Interviewer: The target is a thioesterase from Marinobacter, possibly one domain of it: MTSYITTPIQTRMTDFDAYGHINNVSYVNFLEIARVQSFEEVLQVDLSRYTGLTAKTEISYLRPITRETAIAVNMGVNEIGNKSVNLALEVVDANDHSAVFAKAEIVQVTFDLKTGKPCPHTEEMRGQLEALKNGEADFTQAA

The starting binder is a nanobody, numbered sequentially along its chain: DVQLVESGGGLVQPGGSLRLSCAASESKFRFLPMAWYRQGPGEQRELVAVITSRGKTNYADSVKGRFTISRDNAKNMVYLLMSNLRPEDTAVYYCNRNRRGPWGQGTQVTVSS

Structure prediction before any mutation:
Amino acid sequence: MTSYITTPIQTRMTDFDAYGHINNVSYVNFLEIARVQSFEEVLQVDLSRYTGLTAKTEISYLRPITRETAIAVNMGVNEIGNKSVNLALEVVDANDHSAVFAKAEIVQVTFDLKTGKPCPHTEEMRGQLEALKNGEADFTQAA
Amino acid sequence: DVQLVESGGGLVQPGGSLRLSCAASESKFRFLPMAWYRQGPGEQRELVAVITSRGKTNYADSVKGRFTISRDNAKNMVYLLMSNLRPEDTAVYYCNRNRRGPWGQGTQVTVSS
């Protein structure tokens, strides 16, 4: 993944199972937080009007995460459809992004909250998604 | 488990006010947009108001200027202040992250004429 937005993740005691590893449900939550924050904070999508409804989530769990590890989620773009986008995400060591704990693919559909229907990406949103996919803009970390 | 619990509904006269509350059980909700929906008798569920984690808001035309959505991320709460209530606002009100379930039980608002 050559161009991506990084979201730091703060873990909580409830994210860990009895073995001291991040439980599988928490990975899903981390991916959702990273996706939503990236769209609102970095891609500047108006989430009070447009939402991304998840159509598919695919997760490969590669290595367990322990309490000692600071983690982040990297999000990039695989493909951009008319109303949908295929996102690539990785749960990584915050201090070594080559250390990947999980890989994910999320397909989301752009949804206009006012009409209650799927809609094409806005012109601004498509431009931002293309810039992220192609590495054409300097993206900052989501807050 | 029920992740979102609505409260604060009741019977109110036209022109009155109510404040609805939505308690979210999981801390992840403070990072996500939240919304109020309502469903009147025999009607489809409709969007009322949205608030993003950064506090940006949007409202259905039918309630704009009368309703205010707000949130308290430290308490993991979302609110809907309803003013100048009309009989047409009678509905069960639900909070939700998106249009997909699961939905809570909701809270009934009845505006009697």

Designer: All the structures here, and all judgments of whether binding rises, falls or holds, are computed rather than measured.

Interviewer: Binder K28 in CDR1 hydrogen-bonds to target N29, while T52 in CDR2 hydrogen-bonds to target E40 and lies against L47 and S48. Your prediction for K28R+T52N: tighter, looser, or the same binding?

Designer: Much looser, with no reliable binding pose. Asparagine may fit poorly where the branched threonine sat, but either mutation could be responsible. The starting design remains our template, the best so far.

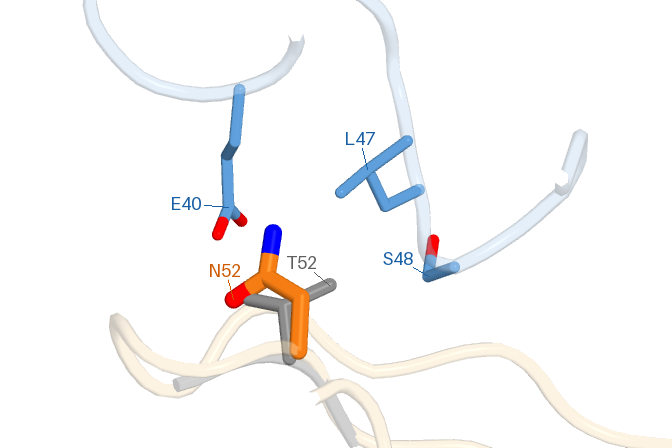
T52N overlaid on the template's pose near target E40, L47 and S48, with the old side chain gray, the new one orange and target residues blue. These views use one predicted model apiece and draw its polar contacts as dashes; the text follows the consensus of the predictions, so the two can differ.

Interviewer: Also in CDR2, K56 forms a salt bridge with target D46. If we make T52D+K56E, do we lose predicted affinity?

Designer: Yes, it falls sharply, and no convincing pose emerges. The new carboxylates would face target E40 and D46, so repulsion is a likely cause.

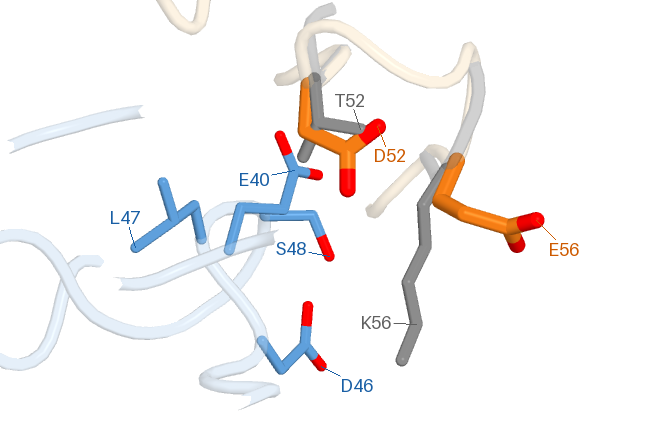
T52D+K56E overlaid on the template's pose, with target E40, D46, L47 and S48.

Interviewer: In the same loop, R54 rests against target E40 and pairs with E41, and N58 touches target S48. Is modelled binding preserved, improved, or reduced following R54Y+N58D?

Designer: Greatly reduced, and the placement is uncertain. Removing a positive charge and adding a negative one probably suits this acidic patch badly.

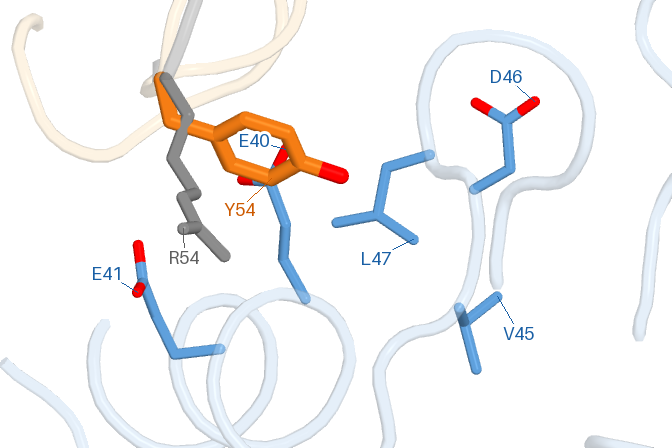
R54Y overlaid on the template's pose, with target E40, E41 and D46.

Interviewer: V50 in CDR2 sits against target S48, and K56 has its bridge to target D46. What is the computed verdict on V50L+K56R?

Designer: Far looser, without a trustworthy pose. Both keep their chemical character but grow, so space may be limited at one of them.

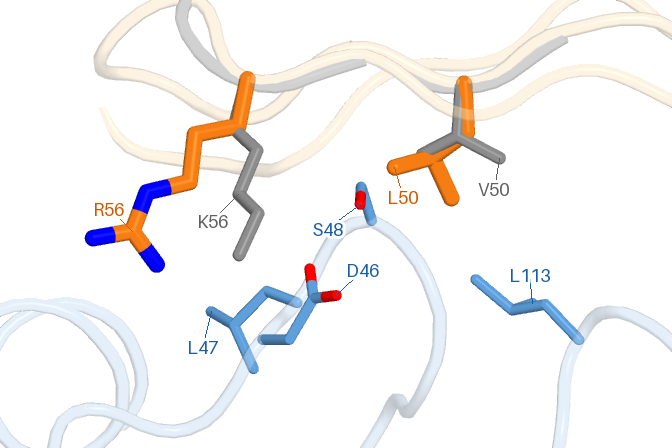
V50L+K56R overlaid on the template's pose, with target D46, S48 and L113.

Interviewer: V50T+R54N changes the residues facing target S48 and E41. Do we expect to lose affinity?

Designer: Yes, a great deal, and the nanobody finds no clear position. Threonine makes the valine's contact more polar, and asparagine cannot form a salt bridge. Either could matter.

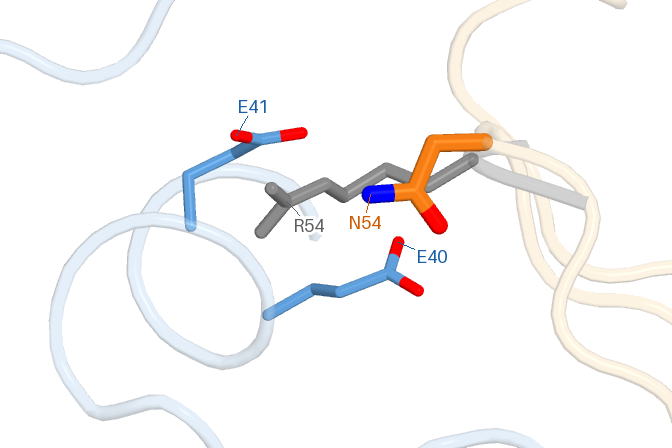
R54N overlaid on the template's pose beside target E40 and E41.

Interviewer: E26 in CDR1 only grazes target N29, as N98 in CDR3 does target L53. How does predicted binding respond to E26P+N98S?

Designer: It is greatly reduced, with no dependable pose. Such faint contacts don't explain that, though proline might distort the loop.

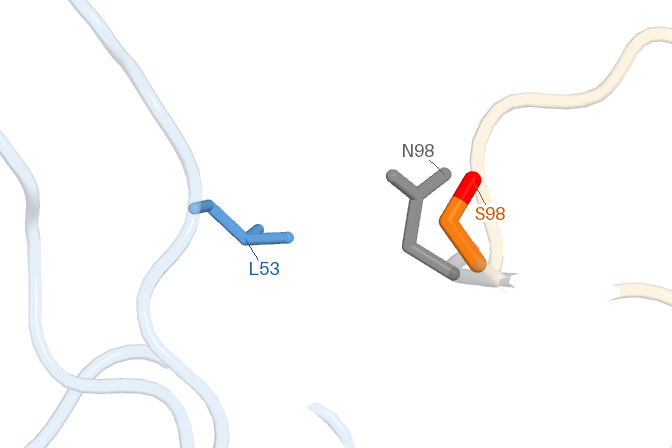
N98S beside target L53.

Interviewer: P33 in CDR1 nestles against target V36 and L47, and R54 pairs with target E41. Is P33R+R54T predicted tighter, looser, or the same?

Designer: Much looser, and the complex is poorly defined. A long charged chain probably suits that hydrophobic spot badly, and threonine gives up the charge pairing.

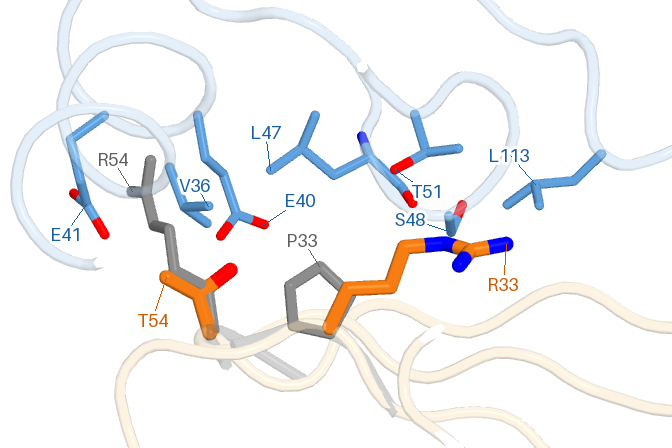
P33R+R54T overlaid on the template's pose, with target V36, E40, E41 and L47.

Interviewer: V50 contacts target S48, which T57 in CDR2 just brushes. Does V50M+T57A cost predicted affinity?

Designer: Yes, heavily, leaving no credible pose. Three designs replacing V50 have now done badly, which hints that valine's shape matters, though each carries a second mutation.

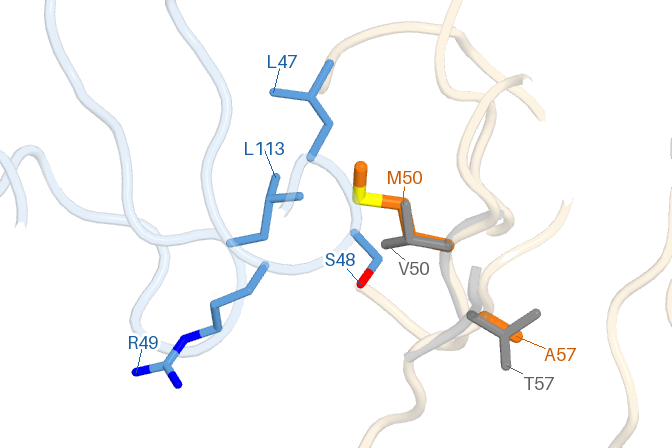
V50M+T57A overlaid on the template's pose, with target L47, S48 and L113.

Interviewer: P33S+K56N replaces the proline against target V36 and L47 and the lysine paired with target D46. Is modelled binding preserved, improved, or reduced?

Designer: Sharply reduced, and the pose is unresolved. The design plausibly sacrifices both a hydrophobic contact and a salt bridge.

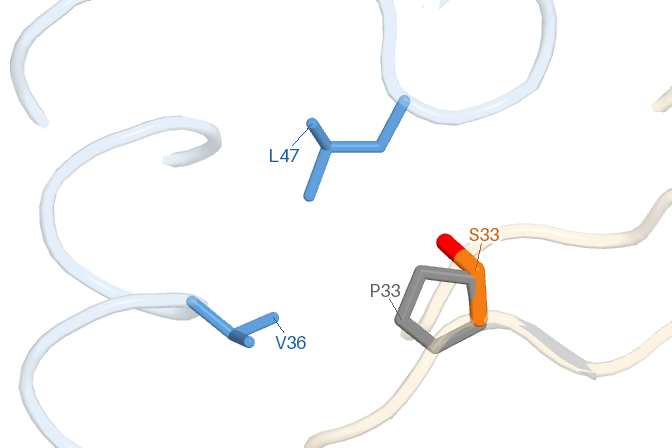
P33S overlaid on the template's pose beside target V36 and L47.

Interviewer: F31 in CDR1 leans on target I33, and T52 lies among target E40, L47 and S48. Your prediction for F31Q+T52Y?

Designer: Far looser, with no settled pose. Glutamine offers the isoleucine less nonpolar surface, and tyrosine may be too bulky for threonine's place.

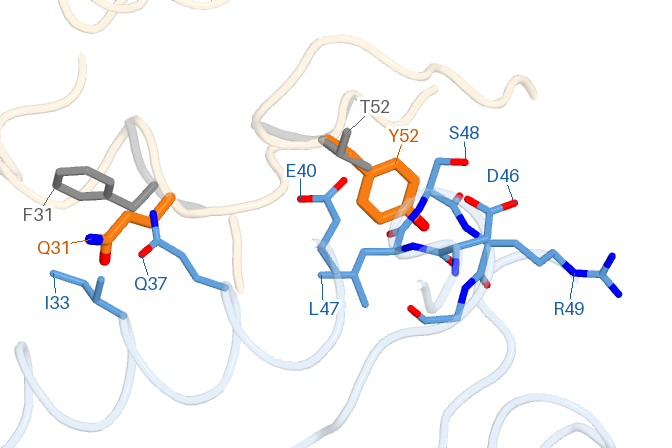
F31Q+T52Y overlaid on the template's pose, with target I33, E40, L47 and S48.

Interviewer: K28 hydrogen-bonds to target N29, and L32 in CDR1 lies against target E32 and V36. If we make K28N+L32M, do we lose predicted affinity?

Designer: No, we gain it, and this becomes the template. N28 trades target N29 for I33, and M32 adds target I33 to the leucine's contacts. Binder R99 gains a hydrogen bond to the backbone of target G116, while P33 loses target V36 and R97 loses its salt bridge to target E32. Better coverage of target I33 may explain the gain, but neither mutation is isolated.

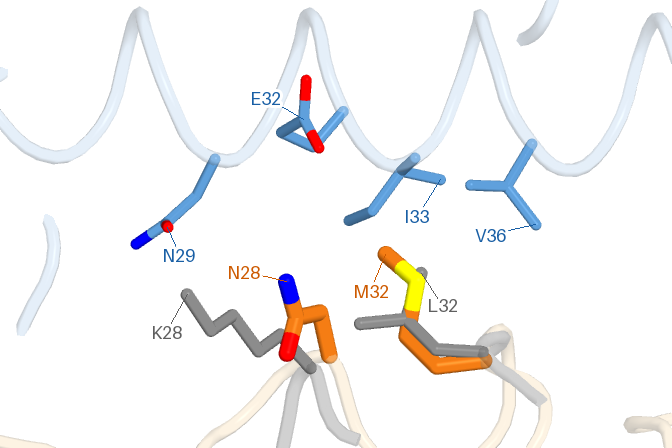
K28N+L32M with target N29, E32, I33 and V36.

Interviewer: P33 now touches only target L47. R100 in CDR3 lies against target L53 and hydrogen-bonds to the backbone of T54. What happens to computed binding with P33L+R100L?

Designer: It is greatly reduced, with no reliable placement. Leucine's side chain cannot make arginine's hydrogen bond, and losing proline may reshape CDR1.

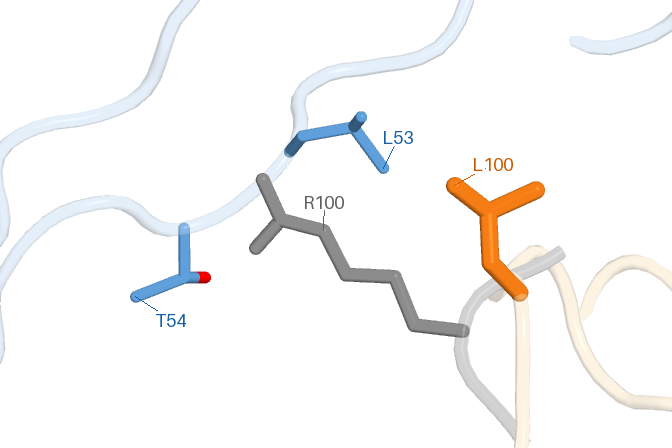
R100L overlaid on the template's pose beside target L53 and T54.

Interviewer: S27 in CDR1 hydrogen-bonds to target R12, and R54 contacts target E40 and E41. Is S27R+R54K predicted tighter, looser, or the same?

Designer: Much tighter, so it is the new template. R27 forms a salt bridge with target D15, lies along R12 and N29, and hydrogen-bonds to the backbone of Q10. Its own backbone bonds to target R12. K54 packs less but keeps the bridge to target E41. Binder N28 gains a bond to the backbone of target N29, while R99 loses its bond to target G116. The network around R27 probably outweighs the like charges now close together, R27 by target R12 and E26 by target E32, though K54 may contribute too.

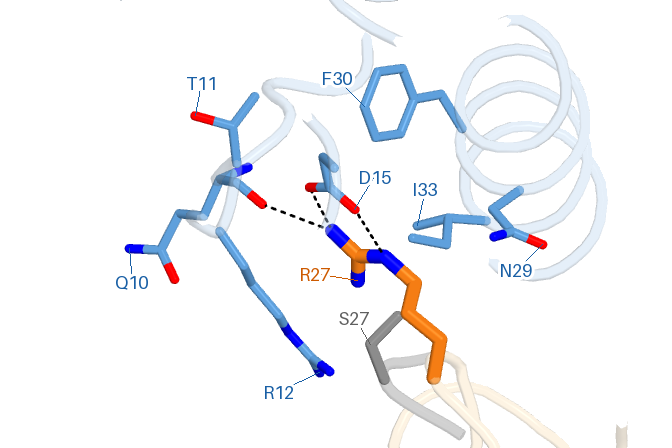
S27R with target Q10, R12, D15 and N29.

Interviewer: M32 touches target E32 and V36, and P33 touches target L47. Do we expect M32L+P33A to cost affinity?

Designer: Yes, it falls steeply. L32 keeps both contacts, but A33 has no stable hold on the target, making the lost proline the likelier cause.

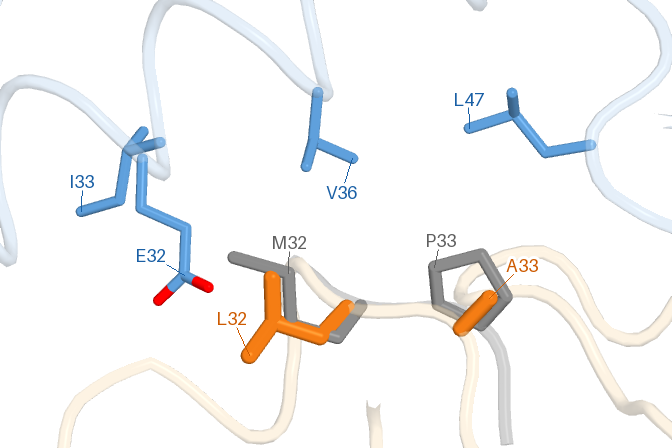
M32L+P33A with target E32, V36 and L47.

Interviewer: N28 now hydrogen-bonds to target E32 and the backbone of N29, and touches I33. R30 in CDR1 sits near the like-charged target R12. Is predicted binding preserved, improved, or reduced following N28D+R30Y?

Designer: Greatly reduced. D28 pairs with target R12 but gives up asparagine's contacts, and Y30 only skims target R12, I33 and Q37. Binder R27 swaps its bond to target Q10 for one to T14, and M32 loses target E32. Aspartate cannot donate hydrogen bonds as asparagine does, which may outweigh the better charge match with the target's arginine.

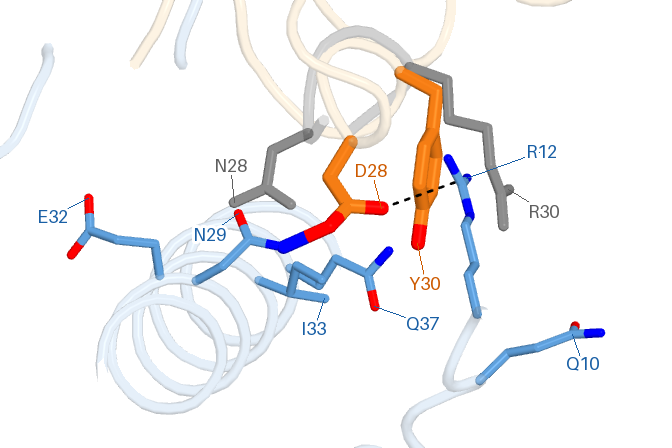
N28D+R30Y with target R12, N29, E32, I33 and Q37.

Interviewer: M32 lies against target E32 and V36, and R99 in CDR3 against target F111. What is the computed verdict on M32L+R99L?

Designer: Tighter, and it becomes the template. L32 keeps the same contacts, while L99 settles among target L53, F111, L113 and G116. Binder N58 gains a hydrogen bond to the backbone of target S48, and R27 loses the one to target Q10. Leucine probably suits that hydrophobic patch better than arginine, although the mutations come together.

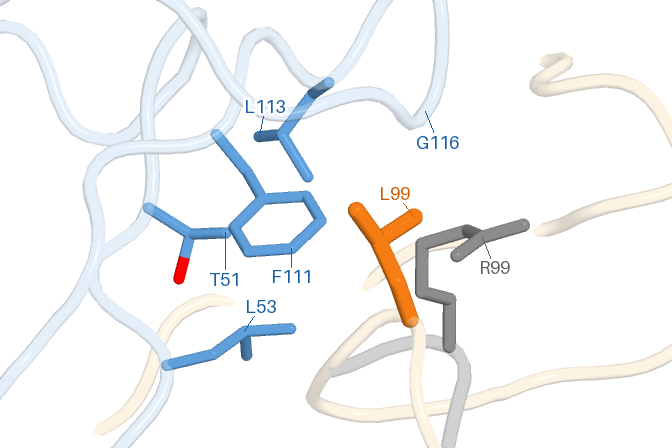
R99L with target L53, F111, L113 and G116.

Interviewer: R27 pairs with target D15, and L99 fills that patch. If we make R27Y+L99W, do we lose predicted affinity?

Designer: Yes, a lot. Y27 still lies along target R12 and N29, but has only a hydrogen bond to D15 and loses its backbone bond to R12. W99 bonds to the backbone of target L113 but no longer touches L53. The lost salt bridge and a poorer fit for the large ring are both plausible causes.

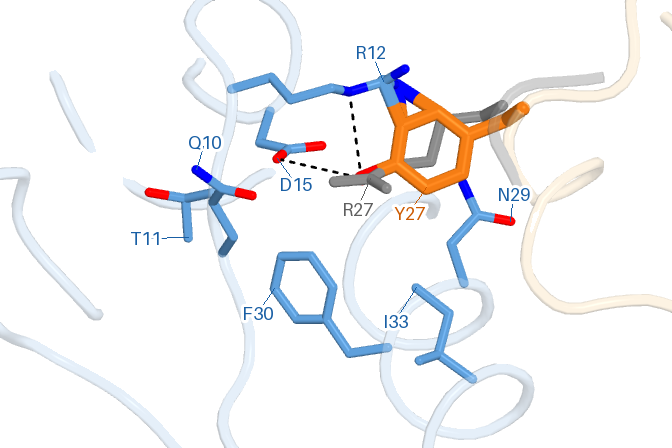
R27Y with target R12, D15 and N29.

Interviewer: R27 reaches target R12, D15 and N29, and N98 now rests on target L53. How does modelled binding fare with R27T+N98R?

Designer: It is greatly reduced. T27 retains only its backbone bond to target R12, and R98 leaves target L53 to pair with E32. That new bridge apparently cannot make up for the lost contacts.

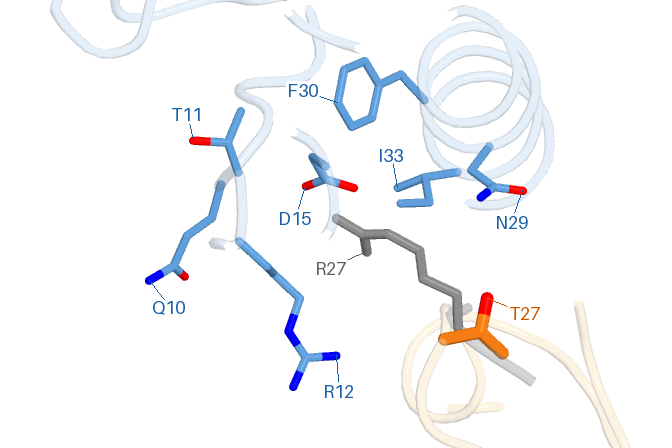
R27T with target R12, D15 and N29.

Interviewer: Which design is best overall?

Designer: The one carrying S27R+K28N+R54K+R99L, with position 32 back at leucine. It is predicted to bind far better than the start, with a confidently modelled interface: DVQLVESGGGLVQPGGSLRLSCAASERNFRFLPMAWYRQGPGEQRELVAVITSKGKTNYADSVKGRFTISRDNAKNMVYLLMSNLRPEDTAVYYCNRNLRGPWGQGTQVTVSS

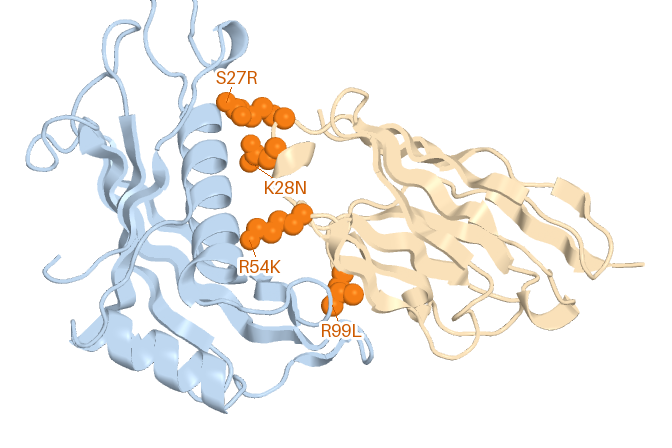
The whole final complex, target pale blue and binder pale orange, with side chains that differ from the start as orange spheres.

Interviewer: What does this target want from a binder?

Designer: In CDR1, the predictions favor arginine at 27 to reach target D15, and asparagine at 28 to bond with target N29 and E32. They favor nonpolar F31, leucine or methionine at 32, and P33 against target I33, V36 and L47. In CDR2, they favor compact V50 and T52 by target S48, S53 bonding to target E40, and positive residues at 54 and 56, both lysine in the best design, facing target E41 and D46. In CDR3, they favor leucine at 99 in the patch around target F111, with R97 pairing with target E32 and R100 bonding to the backbone of target T54.

They argue against acidic residues in CDR2, extra bulk at 50 or 52, replacing P33, and giving up the charge at 27, 54 or 56. Since every design changes two positions, each preference is an inference.